The surface covered by this antibody Fv lies on the archaeal large ribosomal subunit protein eL30. It combines helices and loops, with a pair of acidic side chains, a stretch of nonpolar residues and several charged groups near the N-terminus. All structures and binding changes described here are computational predictions, not experimental observations.

Target sequence: MDLNREIRQAVTTGKVILGPEKSLKSLKLGHAKSVILALNCSEAVRADIEHYAKLAGIPIHFYQGDSAELGLACGKPFLVSVMTVLDPGSSNILNIGGT

Starting design: VH: EVQLVESGGGLVQPGGSLRLSCAASGFTFNMFPMNWVRQAPGKGLEWVGEIKYEFKNYTTHYAESVKGRFTISRDDSKNSLYLQMNSLKTEDTAVYYCARFLRLPLSGPPDDYYRDPWGQGTTVTVSS VL: DIVMTQTPLSLSVTPGQPASISCKSSQSLLNRFGNTYLNWVLQKPGQSPQRLIYEVSNRDSGVPDRFSGSGSGTDFTLKISRVEAEDVGVYYCMQLNSPPTFGQGTKLEIK

A model of the two together, with the target as the first chain:
């Protein structure tokens, strides 16, 4: 799987939330299907994301890059430390690490 | 508009020193590694070195031909990239470009933000 | 460092005829994420270099469809289906694995 391509396709064809505050809100509301974290995501944000993702029963995946690299993968001119997938669109983003 | 503007070139004697600057605008400079590339008169492009950004601890890498003589630095608060050249040799004579080299696994043509900008270059002449 | 070798180093082409430039790398450019960061760069006379093709085969905005890139692993090709006068210049392949490296360049001229 070309993860960068799937991330871009999810952003362009699906529904995603970028950023820790809105991502936490979407997790609390039960709308999220998966979460992707940059390697340099803060411990405070990571702890909160892990807590609510466990309660919601959804997977967390680590992008093998920092927030600048994840931002570029999303096609955005800003840092992205948290990417939350609500709708994968035409992407295979929900199949990270799977069969 | 994404722009890179090099400056600081000039005539210098062998063994001398010179500092080049690159002013960046139109993009979030501190999110990208930056590069220096040179082109000797009538020759091809030669990569000189790179500097990463804060999340990569500003790590630098250099072509073997310049190791120990050239130092790349950046000031993210000024959107500026620098090349300190010491112990200059006649073979260092070239036009020097700064560059952002994007790794773009995009489908479809990228928008203007994701162009791979090259400046106009600044000329360094090392001559007795 | 990955060595990039271009052939030919010079081309002289009649307008309207095809041209083909080969680029070979000293090792595979396919990374562990499935990306191949091989670009083609054009330097027109008196101008700065400009990216033409990114990741093997993707044309940059404004690049005519007569330009096509292909290849995988260590072997890459840039083709121009119908050469025009505006296509003159020096074509470089380059790879963006660390550290970046360039081919020697291929000078394209019109007969």
């Amino acid at each position: 799987m070309d993860l960068n391509r799937e991330i871009r396709q999810a952003v362009t064809t699906g529904k995603v939330i970028l950023g820790p505050e809105k991502s936490l809100k979407s997790l609390k509301l039960g709308h999220a299907k998966s979460v992707i974290l940059a390697l340099n995501c803060s411990e405070a944000v990571r702890a909160d994301i892990e807590h609510y993702a466990k309660l919601a029963g959804i997977p967390i995946h680590f992008y093998q890059g920092d927030s600048a690299e994840l931002g570029l993968a999303c096609g955005k001119p800003f840092l992205v430390s948290v990417m939350t997938v609500l709708d994968p669109g035409s992407s295979n983003i929900l199949n990270i690490g799977g069969t | 508009e994404v722009q890179l503007v090099e400056s600081g070139g000039g005539l210098v004697q062998p063994g001398g020193s010179l500092r080049l600057s690159c002013a960046a605008s139109g993009f979030t400079f501190n999110m990208f590694p930056m590069n220096w590339v040179r082109q000797a008169p009538g020759k091809g492009l030669e990569w000189v070195g790179e500097i990463k950004y804060e999340f990569k601890n500003y790590t630098t890498h250099y072509a073997e031909s310049v190791k120990g003589r050239f130092t790349i630095s950046r000031d993210d608060s000024k959107n500026s990239l620098y090349l300190q050249m010491n112990s200059l040799k006649t073979e260092d004579t070239a036009v020097y470009y700064c560059a952002r080299f994007l790794r773009l696994p995009l489908s479809g043509p990228p928008d203007d933000y994701y162009r791979d900008p090259w400046g106009q270059g600044t000329t360094v002449t090392v001559s007795s | 460092d990955i060595v990039m070798t271009q052939t030919p180093l010079s081309l002289s082409v009649t307008p309207g005829q095809p041209a083909s430039i080969s680029c070979k790398s000293s090792q595979s450019l396919l990374n562990r994420f499935g990306n191949t960061y091989l670009n083609w760069v054009l330097q027109k006379p008196g101008q700065s270099p400009q990216r033409l093709i990114y990741e093997v085969s993707n044309r940059d905005s404004g690049v005519p469809d007569r330009f096509s890139g292909s290849g995988s692993g260590t072997d890459f090709t840039l083709k121009i289906s119908r050469v025009e006068a505006e296509d003159v210049g020096v074509y470089y392949c380059m790879q963006l694995n660390s550290p970046p490296t360039f081919g020697q360049g291929t000078k394209l001229e019109i007969k």

Binder residues carry H: or L: for the heavy or light chain, target residues have no prefix, and numbering is sequential along each chain. Each step mutates the parent, the best design so far, and is compared with it.

At the start, H:Thr28 and H:Met31 of CDR-H1 meet the loop around Pro77. In CDR-H2, H:Tyr53, H:Phe55 and H:Lys56 gather around Asp66, while CDR-H3 reaches from Asn4 and Arg8 across to Leu72 and Pro77.

Step 1 is L:N35R, and the predicted effect is positive. The asparagine in CDR-L1 only brushes Asp2 and Asn4, whereas the longer, positively charged arginine forms a salt bridge with Asp2, the likely source of the gain. Elsewhere, H:Pro105 picks up contact with Leu72, and H:Tyr114 loses its hydrogen bond to the Lys76 backbone. The mutation is kept.

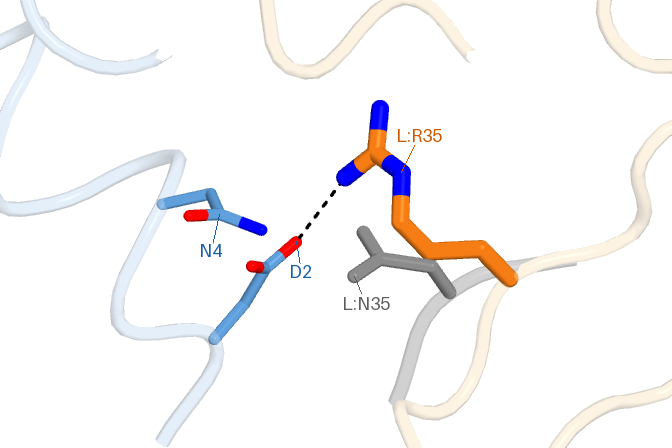
L:N35R beside Asp2 and Asn4, with the old side chain gray, the new one orange and target residues blue. The close-ups each come from a single predicted structure, whose polar contacts are dashed; the description keeps to bonds found in a majority of the models.

Step 2, H:Y53V + H:F55L + H:K56S, is predicted to bind far worse. In the parent, H:Tyr53 hydrogen-bonds to Asp66 and rests against Ala68, H:Phe55 lies against Asp66 and Leu79, and H:Lys56 forms salt bridges with Asp66 and Glu69. The variant cannot be placed reliably, perhaps because it strips two rings and a complementary charge from one loop.

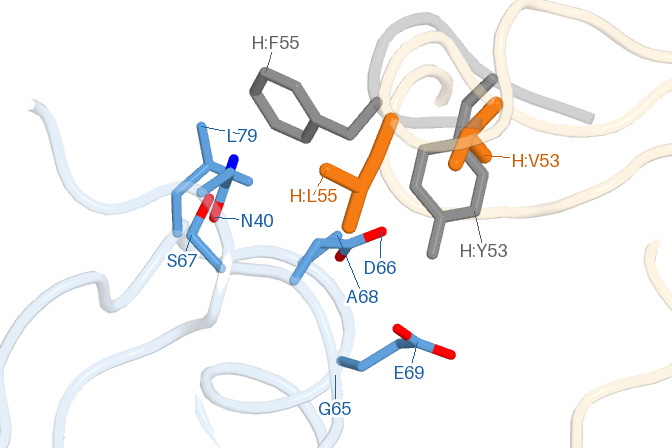
H:Y53V + H:F55L overlaid on the parent's pose, with Asp66, Ala68 and Leu79.

For step 3, H:F55Q + L:R35L, the predicted effect is strongly negative. A polar amide replaces the ring that meets Leu79, and leucine cannot pair with the charge of Asp2. Either loss could matter, and there is no dependable structure to consult.

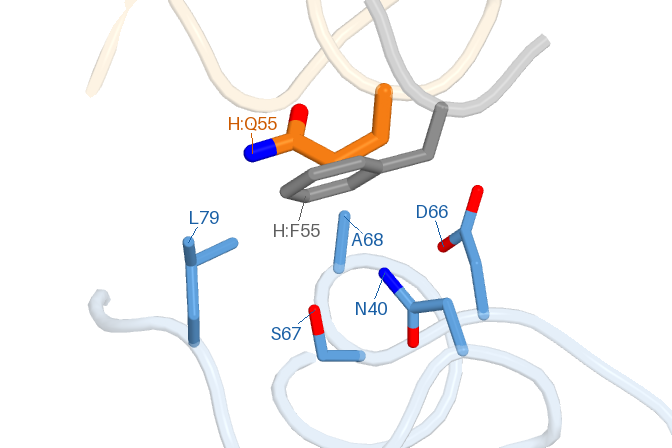
H:F55Q near Asn40, Asp66 and Leu79.

H:K56V + H:Y113D, in step 4, is predicted to bind much worse. Valine removes the charge facing Asp66 and Glu69, while aspartate puts a carboxylate where a CDR-H3 ring leans on Pro77. Both look chemically mismatched, though the variant's binding geometry is uncertain.

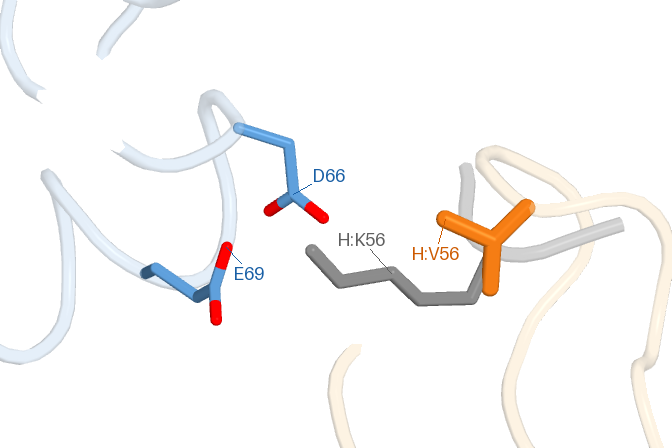
H:K56V overlaid on the parent's pose, facing Asp66 and Glu69.

Step 5 makes the single mutation H:T28V, with a negative predicted effect. Threonine hydrogen-bonds to the Pro77 backbone, whereas valine only grazes that residue. The two side chains have nearly the same shape, differing by a hydroxyl versus a methyl, so the comparison points to the hydrogen bond. The threonine stays.

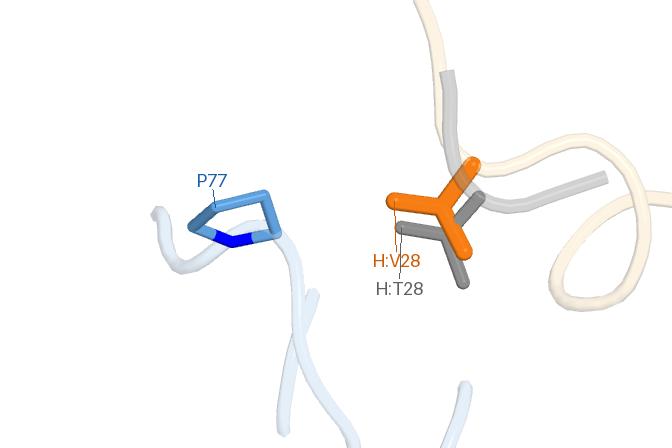
H:T28V next to Pro77.

In step 6, H:F55L + H:K56N is predicted to bind far worse. Leucine is still nonpolar and asparagine still polar, but the flat ring against Leu79 and the charge facing the acidic pair are gone. No reliable pose emerges, so retaining H:Tyr53 appears insufficient to anchor this loop.

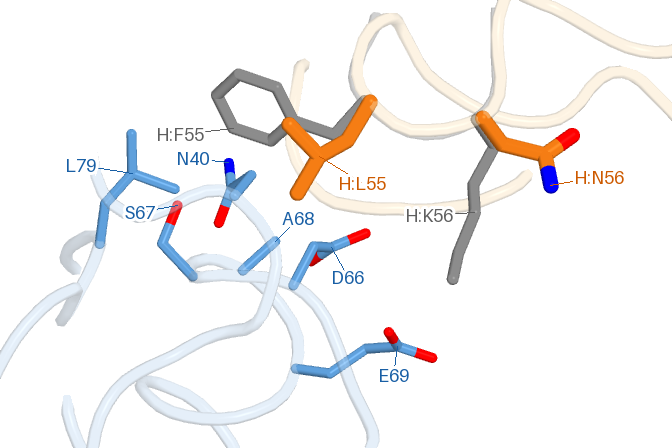
H:F55L + H:K56N on the parent's pose, near Asp66, Glu69 and Leu79.

Step 7, H:N30L + H:E54K, is predicted to bind better. H:Asn30 has no stable contact, while leucine reaches Leu79 and adds nonpolar packing. H:54 makes no steady contact as either residue, although trading a negative charge for a positive one may suit a loop that faces acidic side chains. The contributions cannot be separated, and H:Pro105 loses its contact with Leu72. Both mutations pass into the parent.

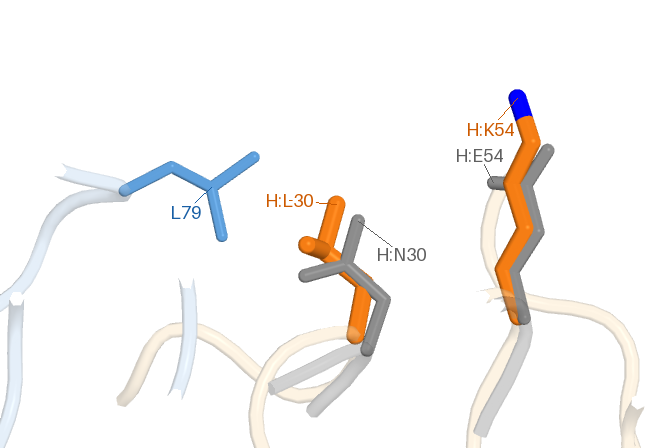
H:N30L + H:E54K, shown with Leu79.

With H:L30N + H:F32Y in step 8, the predicted effect is strongly negative. One mutation gives up the leucine that meets Leu79, and the other adds a hydroxyl to a ring resting on Leu72. Burying that hydroxyl could be costly, but without a trustworthy pose this remains conjecture.

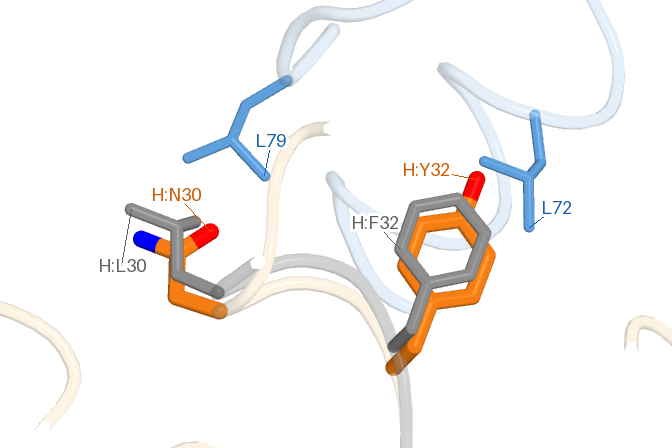
H:L30N + H:F32Y on the parent's pose, with Leu72 and Leu79.

Step 9 combines H:L30I + H:L104F + H:Y113L and is predicted to bind better. In CDR-H3, H:Leu104 has no lasting contact, but phenylalanine settles against Asn4, Glu69, Leu72 and Ala73. H:Leu113 keeps the tyrosine's contact with Pro77 and adds Leu72, Gly75 and Lys76. Its neighbour H:Tyr114 leaves Gly75 and hydrogen-bonds to Arg8 and the Leu72 backbone. Meanwhile, H:Ile30 only skims Leu79, so fuller packing around Leu72 is the more plausible explanation. All three mutations are carried forward.

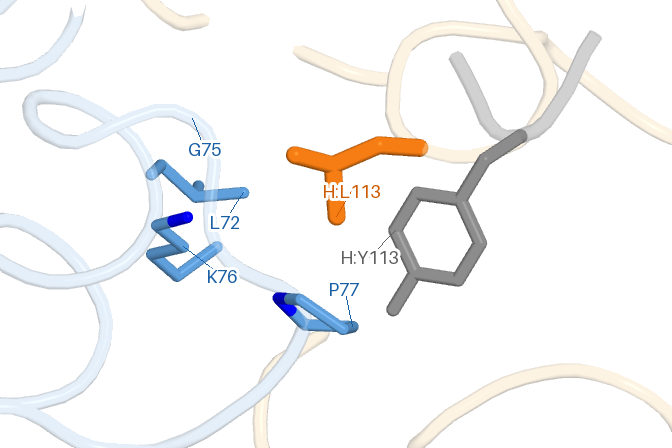
H:Y113L among Leu72, Gly75, Lys76 and Pro77.

Step 10, H:K56D + H:L113D, has a large negative predicted effect. Aspartate at H:56 would probably repel Asp66 and Glu69, and at H:113 it would have to shed water to occupy the leucine's place between Leu72 and Pro77. These are chemical expectations, since the variant finds no convincing placement.

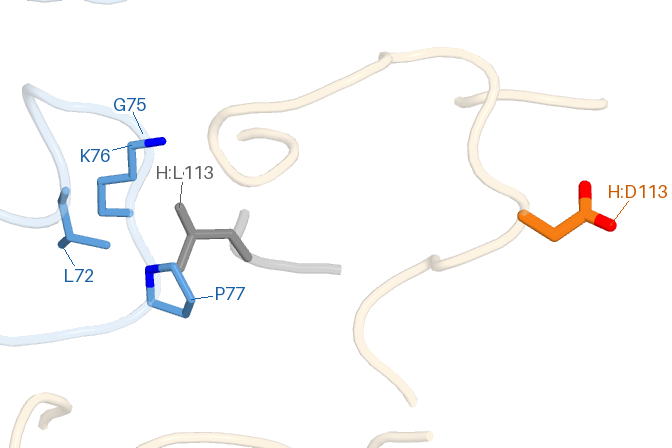
H:L113D on the parent's pose, beside Leu72, Gly75, Lys76 and Pro77.

In step 11, H:F55S + H:L113F + H:Y114H is predicted to bind worse. H:Ser55 gains a hydrogen bond to Asp66 but loses the ring's contacts with Asn40 and Leu79, although H:Ile30 now sits against Leu79. H:Phe113 touches the same residues as leucine, while the shorter H:His114 loses the hydrogen bonds to Arg8 and the Leu72 backbone. The changes at H:55 and H:114 are therefore the likelier causes.

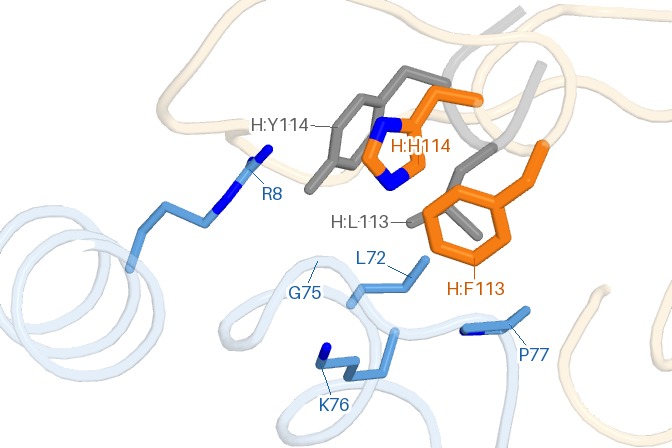
H:L113F + H:Y114H with Arg8, Leu72 and Pro77.

For H:I30N + H:M31L + H:K56P, step 12, the predicted effect is strongly negative. H:Ile30 has little contact to lose, but the flexible H:Met31 fits against Ala68, Gly71, Leu72, Pro77 and Phe78, a shape that branched leucine may not follow. Proline removes the lysine's charge and could distort CDR-H2. The modelled complex is too uncertain to show which matters most.

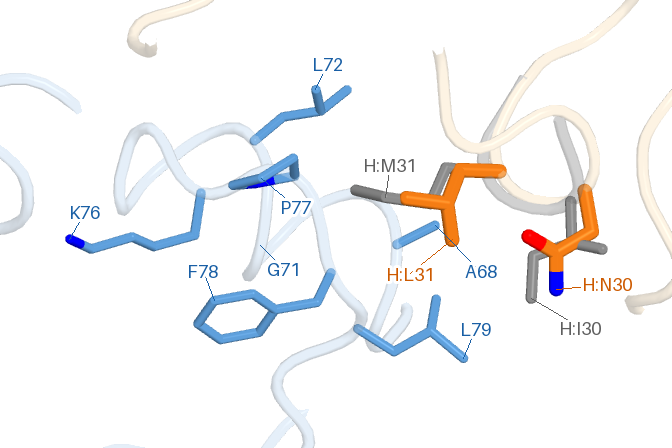
H:I30N + H:M31L on the parent's pose, near Ala68, Leu72, Pro77 and Leu79.

Step 13, H:Y53R + H:K56S + H:F104L, is predicted to bind far worse. H:Arg53 takes over the salt bridges to Asp66 and Glu69, while H:Ser56 and H:Leu104 make no steady contact. H:Phe55 also loses Leu79, though H:Pro105 gains Asn4. Supplying the positive charge from another position apparently cannot make up for the combined losses.

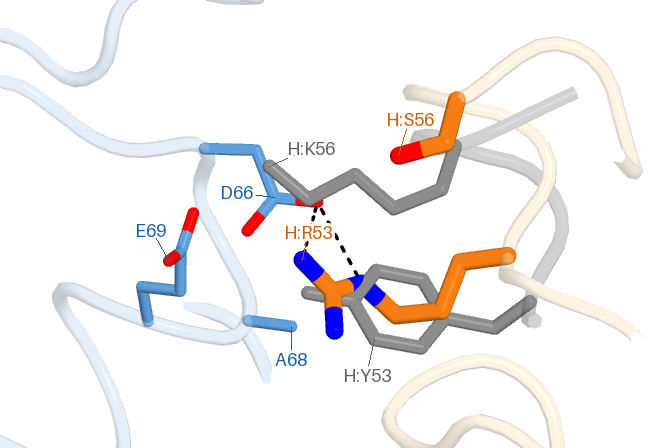
H:Y53R + H:K56S beside Asp66, Ala68 and Glu69.

Step 14 brings H:Y53F + H:F55Y + L:R35K, and the predicted effect is strongly negative. H:53 loses the hydroxyl that can bond to Asp66, and H:55 gains one on a ring lying against Asn40, Asp66 and Leu79. L:Arg35 has only marginal contact with Asp2 in this parent, so suspicion falls on CDR-H2, although no reliable pose confirms it. Even conservative substitutions can be costly together.

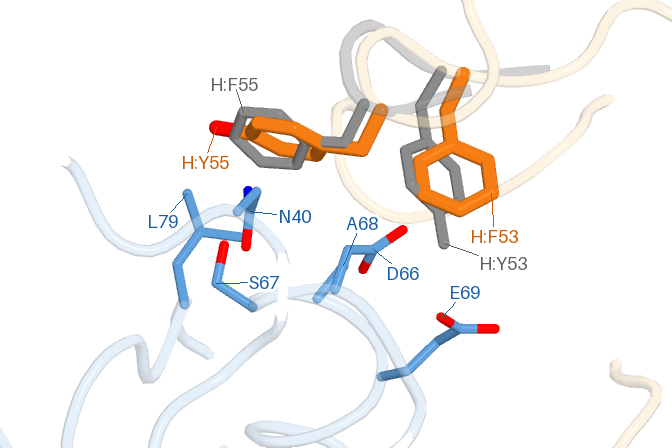
H:Y53F + H:F55Y on the parent's pose, with Asn40, Asp66 and Leu79.

Step 15 is H:F104L alone, which is predicted to bind worse. Leucine fails to maintain the ring's contacts with Asn4, Glu69, Leu72 and Ala73. This isolates a contribution from the phenylalanine introduced in step 9 and suggests that the site needs size and shape as well as hydrophobicity. The milder loss also suggests that the CDR-H2 mutations added to the damage in step 13.

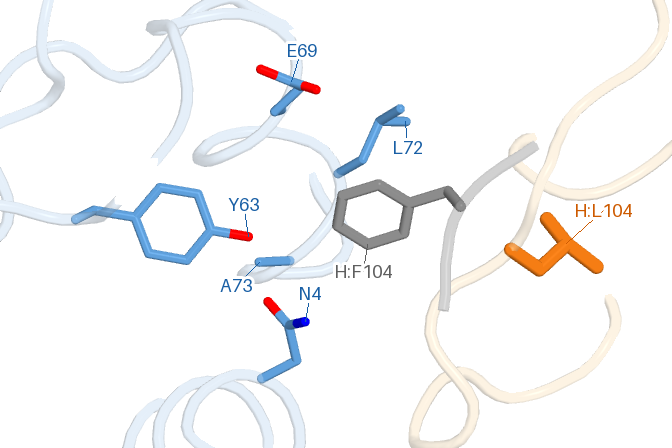
H:F104L among Asn4, Glu69, Leu72 and Ala73.

The best design overall is that of step 9, which is predicted to bind far better than the start and has a confidently modelled interface. It differs from the start by H:N30I + H:E54K + H:L104F + H:Y113L + L:N35R.

Final design: VH: EVQLVESGGGLVQPGGSLRLSCAASGFTFIMFPMNWVRQAPGKGLEWVGEIKYKFKNYTTHYAESVKGRFTISRDDSKNSLYLQMNSLKTEDTAVYYCARFLRFPLSGPPDDLYRDPWGQGTTVTVSS VL: DIVMTQTPLSLSVTPGQPASISCKSSQSLLNRFGRTYLNWVLQKPGQSPQRLIYEVSNRDSGVPDRFSGSGSGTDFTLKISRVEAEDVGVYYCMQLNSPPTFGQGTKLEIK

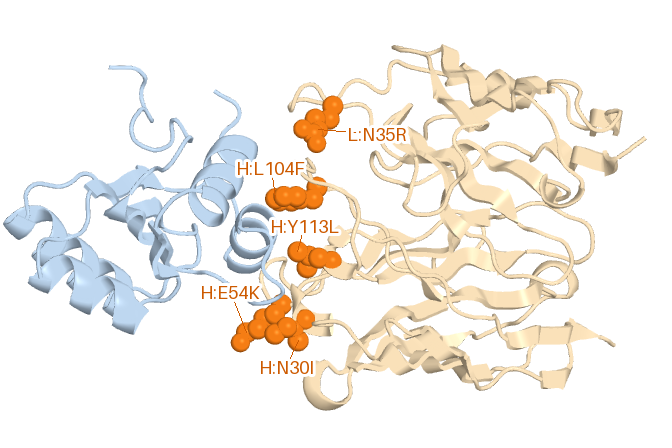
The final complex, with the target pale blue, the binder pale orange and side chains that differ from the start as orange spheres.

Against this target, the predictions favor a binder that covers the nonpolar surface around Leu72 and Pro77 while pairing with Asp66 and Glu69. Single mutations support a large aromatic side chain at H:104, a hydroxyl at H:28 for the Pro77 backbone, and arginine at L:35 near Asp2, although its salt bridge does not persist in the final model.

Combined mutations give less direct support for lysine at H:56, tyrosine at H:53 and H:114 for hydrogen bonding, and nonpolar packing from H:Met31, H:Phe32, H:Phe55 and H:Leu113. The predictions disfavor combinations that remove or reverse the charge at H:56, put aspartate at H:113, replace the CDR-H2 rings with smaller side chains, or add hydroxyls to the phenylalanines at H:32 and H:55.